# Designing an antibody against RimM

The target is the PRC barrel domain-containing ribosome maturation factor RimM from an unclassified Lachnospiraceae bacterium. Its site combines strands, bearing both charged and hydrophobic side chains, with neighboring loops.

Target sequence: MIGMHVFTEDGTEFGTLRDVLETGANDVYIIDTTDGKEVLVPAIKQCILNVDIEEQKMTIHLLEGLV

Starting antibody Fv: VH: EVQLVESGGGLVRPGRSLRLSCTVSGFDFSQLSISWVRQAPGKGLEWISFIRRKLNGGTKEYAASVKGRFTISRDDSKNIAYLQMNSLKTEDTAVYYCTRQLSATFYGRNIYFIDVWGQGTTVTVSS VL: DIQMTQSPSSLSASVGDRVTITCRTSQDLSNSLAWYQQKPGKAPKLLIFDAFILLTGVPSRFSGSGSGTVFTLTISSLQPEDFAAYYCQQIAELPLTFGQGTRLEIK

Numbering runs sequentially along each chain. Every structure and outcome here is computed, with no affinity measurements behind it. Each round modifies the baseline, the best design so far.

## Round 1

Problem: Heavy-chain R53 salt-bridges target D32, packs against E38 and lies near like-charged R18; heavy-chain I111 grazes target L40. Do R53->S and I111->P improve recognition?

Solution: No, predicted recognition worsens greatly, and no reliable pose emerges. Losing the salt bridge or constraining CDR-H3 could be responsible.

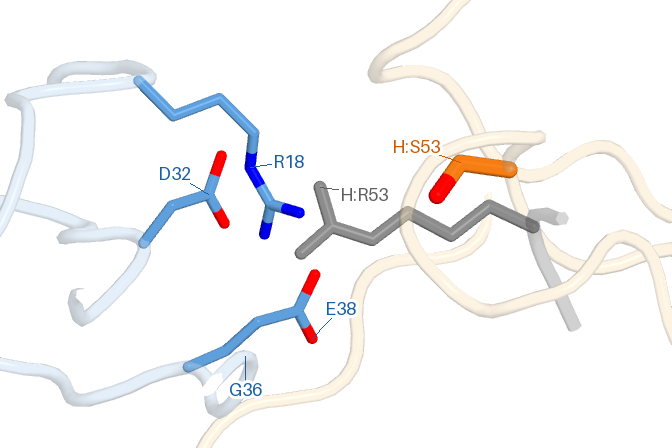
Heavy-chain R53->S near target R18, D32 and E38, with the old side chain gray, the new orange and target residues blue. Dashes in these pictures mark polar contacts in a single prediction; the text follows the consensus of the predictions, so the two can differ.

## Round 2

Problem: Heavy-chain G108 hydrogen-bonds to target G65 through the backbone, heavy-chain F113 contacts target L21 and L40, and light-chain L55 skims target E22–G24. Predict the consequence of G108->K, F113->W and L55->T.

Solution: Probably weaker engagement. The pose is uncertain, and no mutation can be singled out.

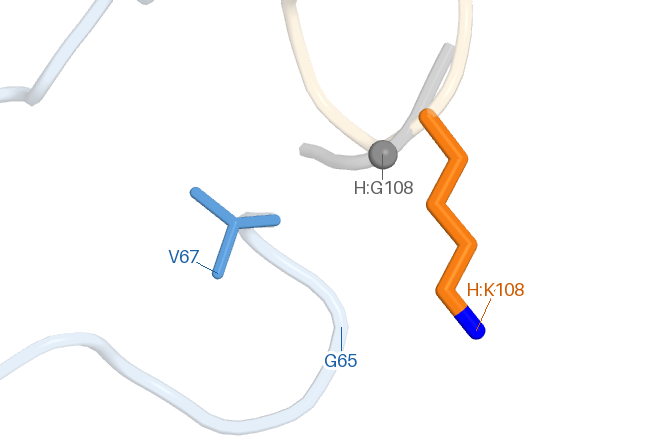
Heavy-chain G108->K near target G65 and V67.

## Round 3

Problem: Heavy-chain F106 rests on target V28 and L40; light-chain L54 shares a backbone hydrogen bond with target G24. Explain what F106->I and L54->Y do to binding.

Solution: They impair predicted binding, leaving no dependable pose. Either shape change might disturb the fit.

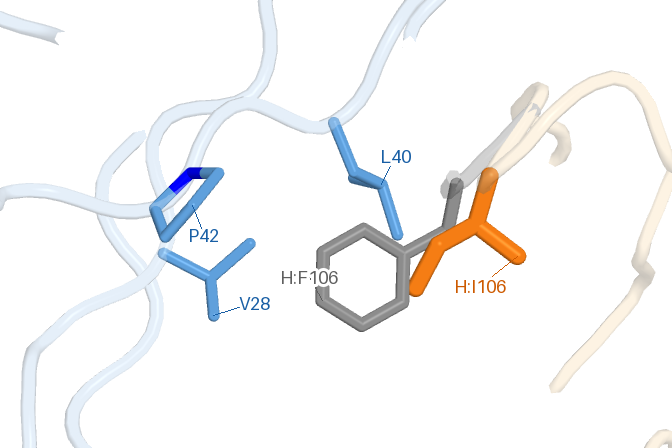
Heavy-chain F106->I near target V28, L40 and P42.

## Round 4

Problem: Heavy-chain A104 sits against target E38. Does A104->L improve recognition?

Solution: No, predicted recognition worsens. The pose is unresolved, but leucine may be too bulky here.

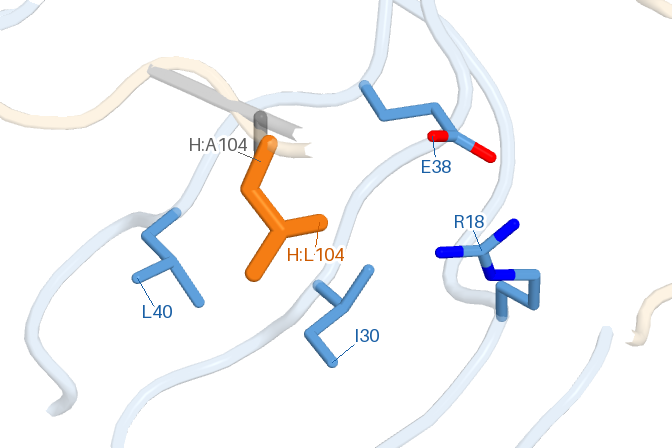
Heavy-chain A104->L near target I30, E38 and L40.

## Round 5

Problem: Heavy-chain S103 grazes target E38. Light-chain T56 packs against target E22 and T23, hydrogen-bonding to both backbones. Predict the consequence of S103->N and T56->L.

Solution: Probably stronger engagement; both enter the baseline. N103 remains peripheral, while L56 loses only the T23 hydrogen bond. Leucine may cover this loop better, though neither mutation is isolated.

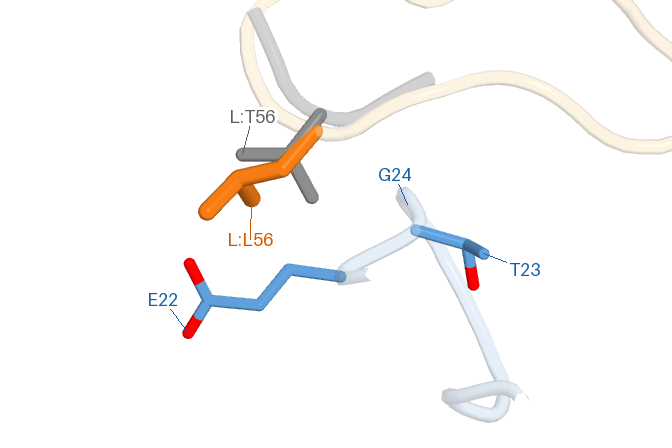
Light-chain T56->L beside target E22, T23 and G24.

## Round 6

Problem: Light-chain L56 lies against target E22 and T23. Explain what L56->M does to binding.

Solution: Predicted binding is essentially unchanged, so leucine stays. Methionine makes the same contacts, suggesting either hydrophobic side chain serves.

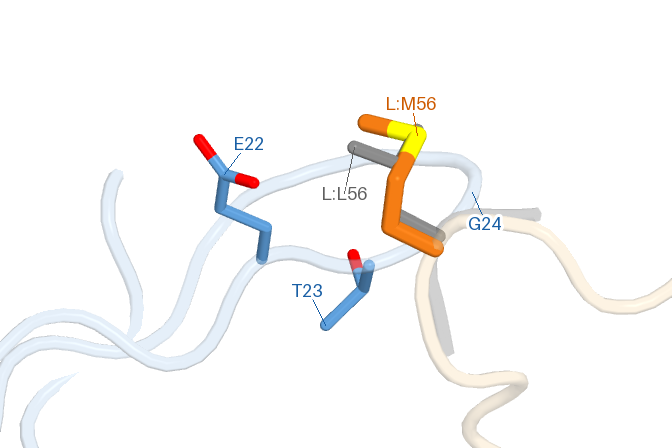
Light-chain L56->M beside target E22, T23 and G24.

## Round 7

Problem: Heavy-chain S33, in CDR-H1, has no stable target contact. Does S33->H improve recognition?

Solution: Yes, predicted recognition improves, and H33 is kept. Histidine reaches target E38, packing against it and hydrogen-bonding. This apparently outweighs lost packing on target I30 and V28.

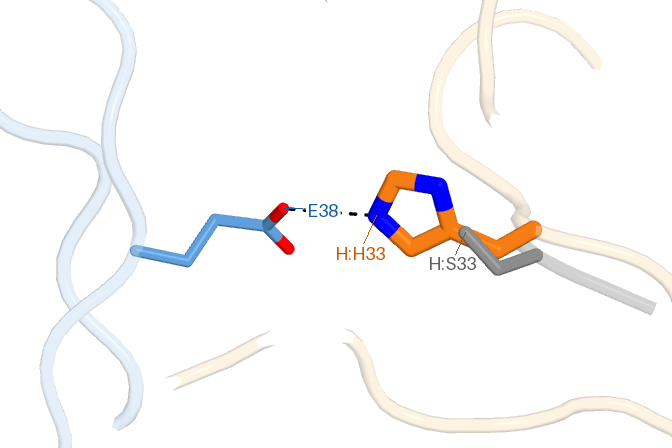
Heavy-chain S33->H beside target E38.

## Round 8

Problem: Heavy-chain R100 salt-bridges target D19, close to like-charged R18. Predict the consequence of R100->F.

Solution: Probably much weaker engagement, with no credible pose. Phenylalanine cannot pair with aspartate, which likely explains the loss.

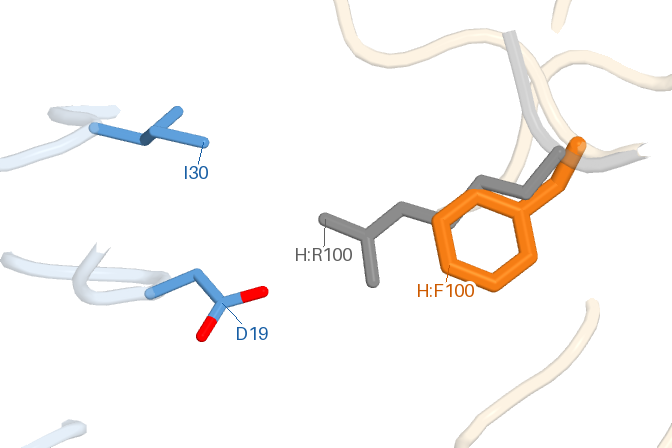
Heavy-chain R100->F, overlaid on the earlier pose, near target D19 and I30.

## Round 9

Problem: Heavy-chain Y107 packs against target L66, and heavy-chain G108 bonds to target G65's backbone. Explain what Y107->I and G108->F do to binding.

Solution: They severely impair predicted binding. I107 hardly reaches L66; F108 contacts target E64 and G65 but loses the hydrogen bond. Either change could unseat CDR-H3's tip.

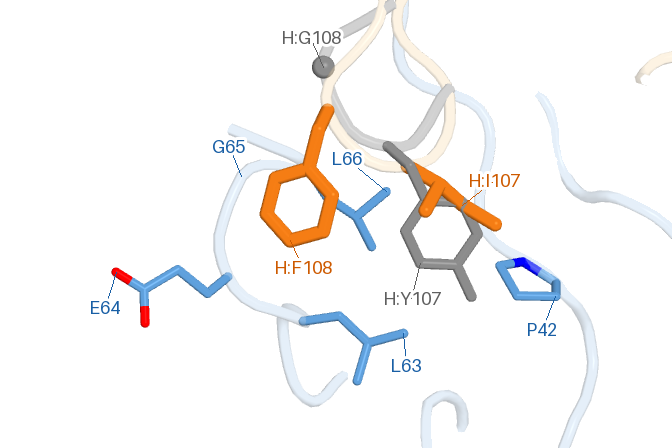
Heavy-chain Y107->I and G108->F near target E64, G65 and L66.

## Round 10

Problem: Heavy-chain F106 rests on target L40. Does F106->R improve recognition?

Solution: No, predicted recognition worsens sharply. Arginine still touches L40, but its charge probably suits this hydrophobic surface poorly.

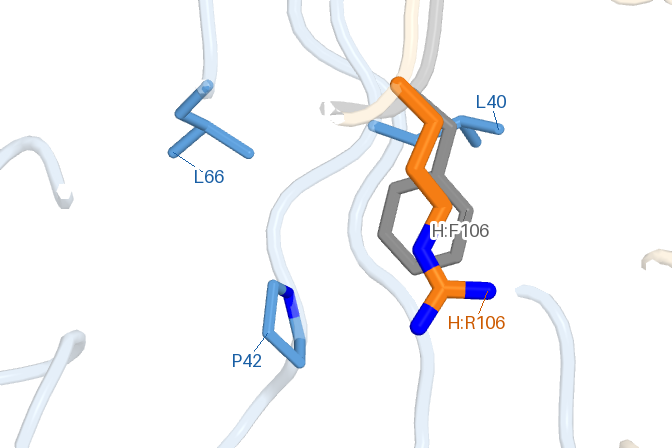
Heavy-chain F106->R near target L40, P42 and L66.

## Round 11

Problem: Heavy-chain Q31 contacts target R18. Heavy-chain T105 forms backbone hydrogen bonds with target E38 and L40, as light-chain L54 does with target G24. Predict the consequence of Q31->L, T105->I and L54->A.

Solution: Probably stronger engagement; all three are retained. Those contacts survive, and I105 adds packing against target K37 and V67, although heavy-chain N56 loses its bond to target G36. The added hydrophobic contact may help, but credit cannot be separated.

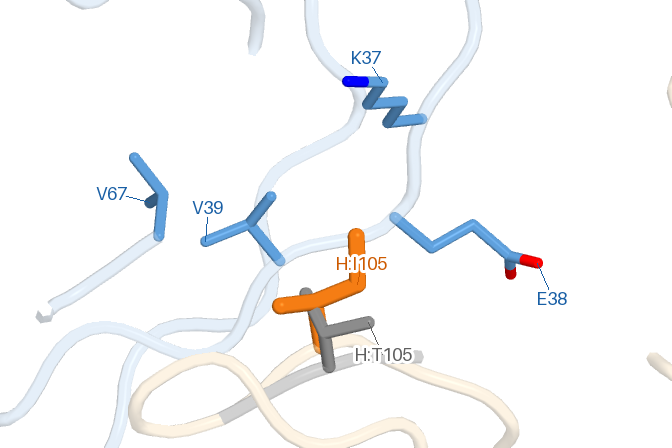
Heavy-chain T105->I near target K37, E38, V39 and V67.

## Round 12

Problem: Heavy-chain H33 packs and hydrogen-bonds with target E38. Explain what H33->Y does to binding.

Solution: It greatly impairs predicted binding. Tyrosine keeps both interactions, while heavy-chain R53 stops packing against E38. The larger ring may fit poorly, but contacts scarcely explain so large a drop.

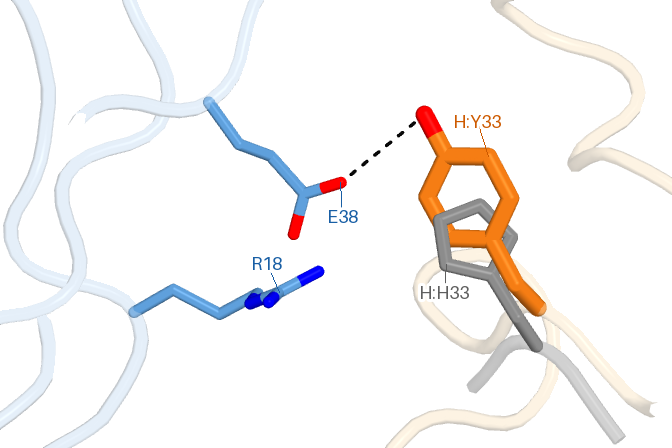
Heavy-chain H33->Y near target R18 and E38.

## Round 13

Problem: Heavy-chain L32 makes no lasting target contact. Does L32->Y improve recognition?

Solution: Yes, predicted recognition improves, and Y32 joins the baseline. Tyrosine packs against target R18 and hydrogen-bonds to D19, plausibly serving both with its ring and hydroxyl. Heavy-chain R53 and N56 gain bonds to target G36's backbone, though R53 loses a salt bridge to E38.

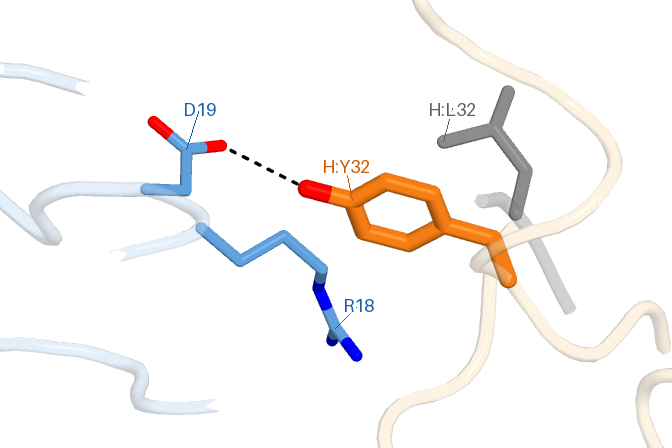
Heavy-chain L32->Y beside target R18 and D19.

## Round 14

Problem: Heavy-chain L31 contacts target R18, and heavy-chain H33 bonds to target E38. Predict the consequence of L31->Y and H33->Y.

Solution: Probably weaker engagement. Y31 preserves its contacts, but Y33 disengages and heavy-chain R100 loses its bridge to target D19. Round 12 makes Y33 the likelier cause.

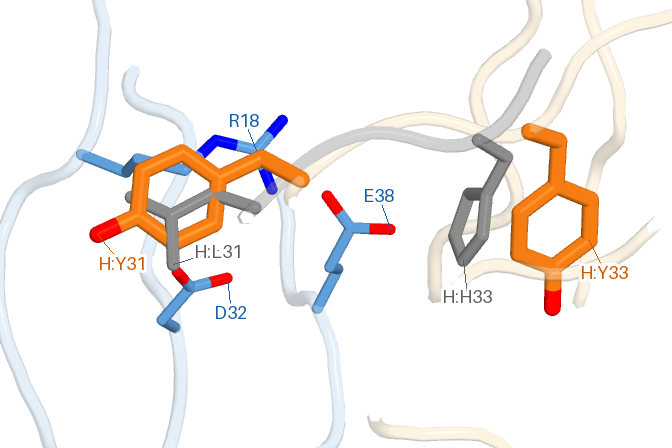
Heavy-chain L31->Y and H33->Y near target R18, D32 and E38.

## Round 15

Problem: Heavy-chain Y32 engages target R18 and D19. Light-chain F49 and I53 contact target L21 and T23, respectively. Explain what Y32->R, F49->Y and I53->Y do to binding.

Solution: They strongly impair predicted binding. R32 salt-bridges D19 but approaches positive R18, and heavy-chain R100 loses its own D19 bridge. Y49 keeps L21; Y53 loses T23. Crowded charges and lost packing may both contribute.

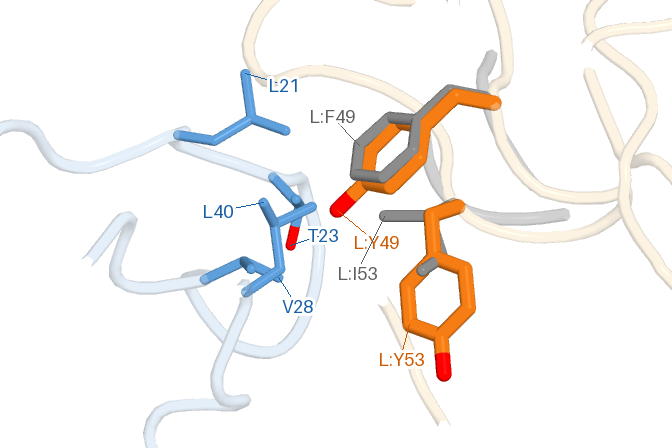
Light-chain F49->Y and I53->Y near target L21, T23, V28 and L40.

## Round 16

Problem: Heavy-chain Y107 packs against target P42 and L66, with a backbone hydrogen bond to L66. Does Y107->W improve recognition?

Solution: Yes, predicted recognition improves, and W107 is adopted. Tryptophan keeps these contacts and reaches target L63, probably covering the hydrophobic patch more fully.

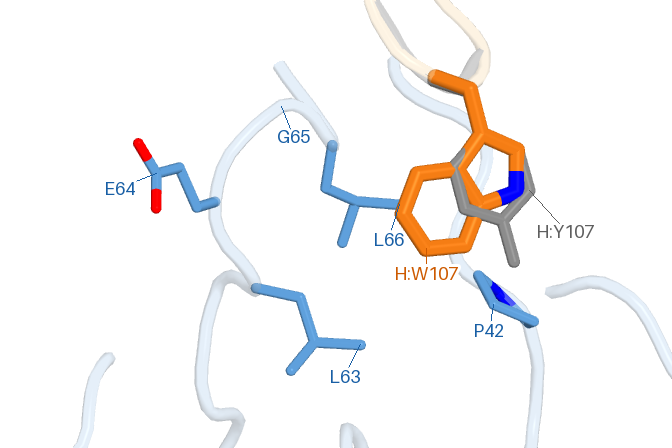
Heavy-chain Y107->W near target P42, L63 and L66.

## Round 17

Problem: Heavy-chain A104 touches target E38 and L40. Predict the consequence of A104->P.

Solution: Probably no real change in engagement, so alanine stays. Proline keeps both contacts and seems compact enough to fit.

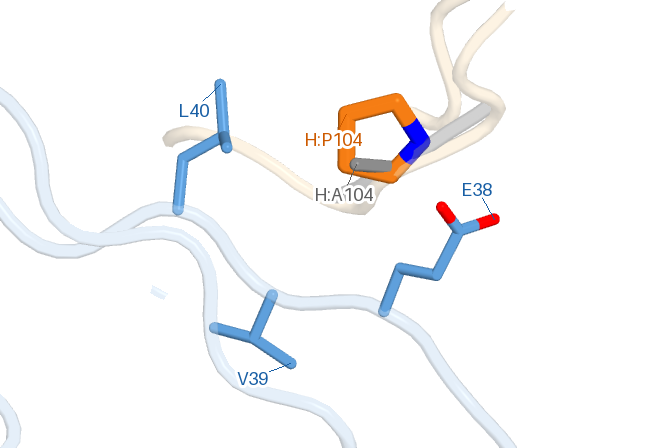
Heavy-chain A104->P beside target E38, V39 and L40.

## Round 18

Problem: Heavy-chain L31 packs against target R18 and hydrogen-bonds to it through the backbone. Explain what L31->Y alone does to binding.

Solution: Predicted binding stays about the same, and leucine remains. Both contacts persist, further implicating Y33 in round 14.

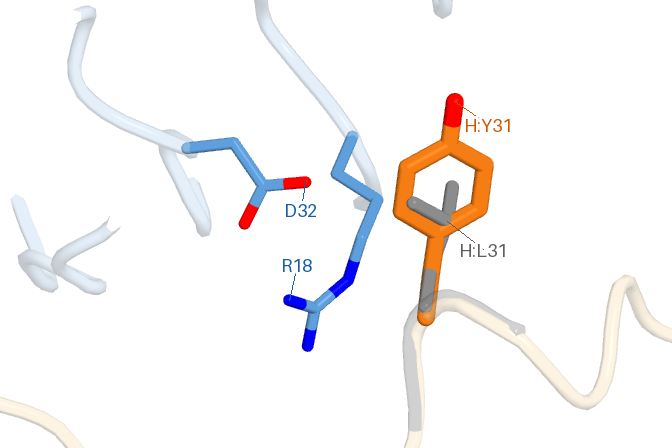
Heavy-chain L31->Y near target R18 and D32.

## The resulting design

The best design comes from round 16, with a confidently modelled interface and far better predicted binding than the start. It carries heavy-chain Q31->L, L32->Y, S33->H, S103->N, T105->I and Y107->W, plus light-chain L54->A and T56->L.

Final sequence: VH: EVQLVESGGGLVRPGRSLRLSCTVSGFDFSLYHISWVRQAPGKGLEWISFIRRKLNGGTKEYAASVKGRFTISRDDSKNIAYLQMNSLKTEDTAVYYCTRQLNAIFWGRNIYFIDVWGQGTTVTVSS VL: DIQMTQSPSSLSASVGDRVTITCRTSQDLSNSLAWYQQKPGKAPKLLIFDAFIALLGVPSRFSGSGSGTVFTLTISSLQPEDFAAYYCQQIAELPLTFGQGTRLEIK

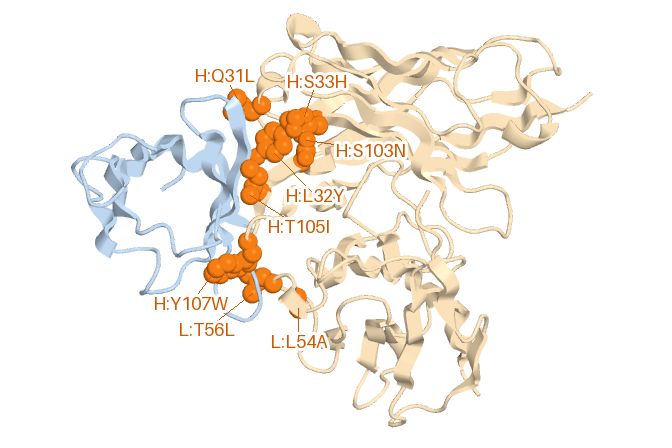
The final complex, with the target pale blue, the binder pale orange and changed side chains as orange spheres.

## What this target wants

At the target's charged strands, the predictions favor heavy-chain R100 and Y32 facing D19, and heavy-chain H33 facing E38. Heavy-chain R53 supplies a salt bridge to target D32, though it is never varied alone.

Along CDR-H3, they favor a compact residue at 104, phenylalanine at 106 against target L40, and tryptophan at 107 across target P42, L63 and L66. Heavy-chain I105 and G108 provide backbone hydrogen bonds, while heavy-chain F113 and light-chain F49 cover target L21. Leucine or methionine suits light-chain 56, beside target E22 and T23.

In the heavy chain, the predictions discourage tyrosine at 33, leucine at 104, arginine at 106 and replacing R100 with phenylalanine. Less certainly, since these changes come with others, they disfavor arginine at 32 and bulky replacements for G108.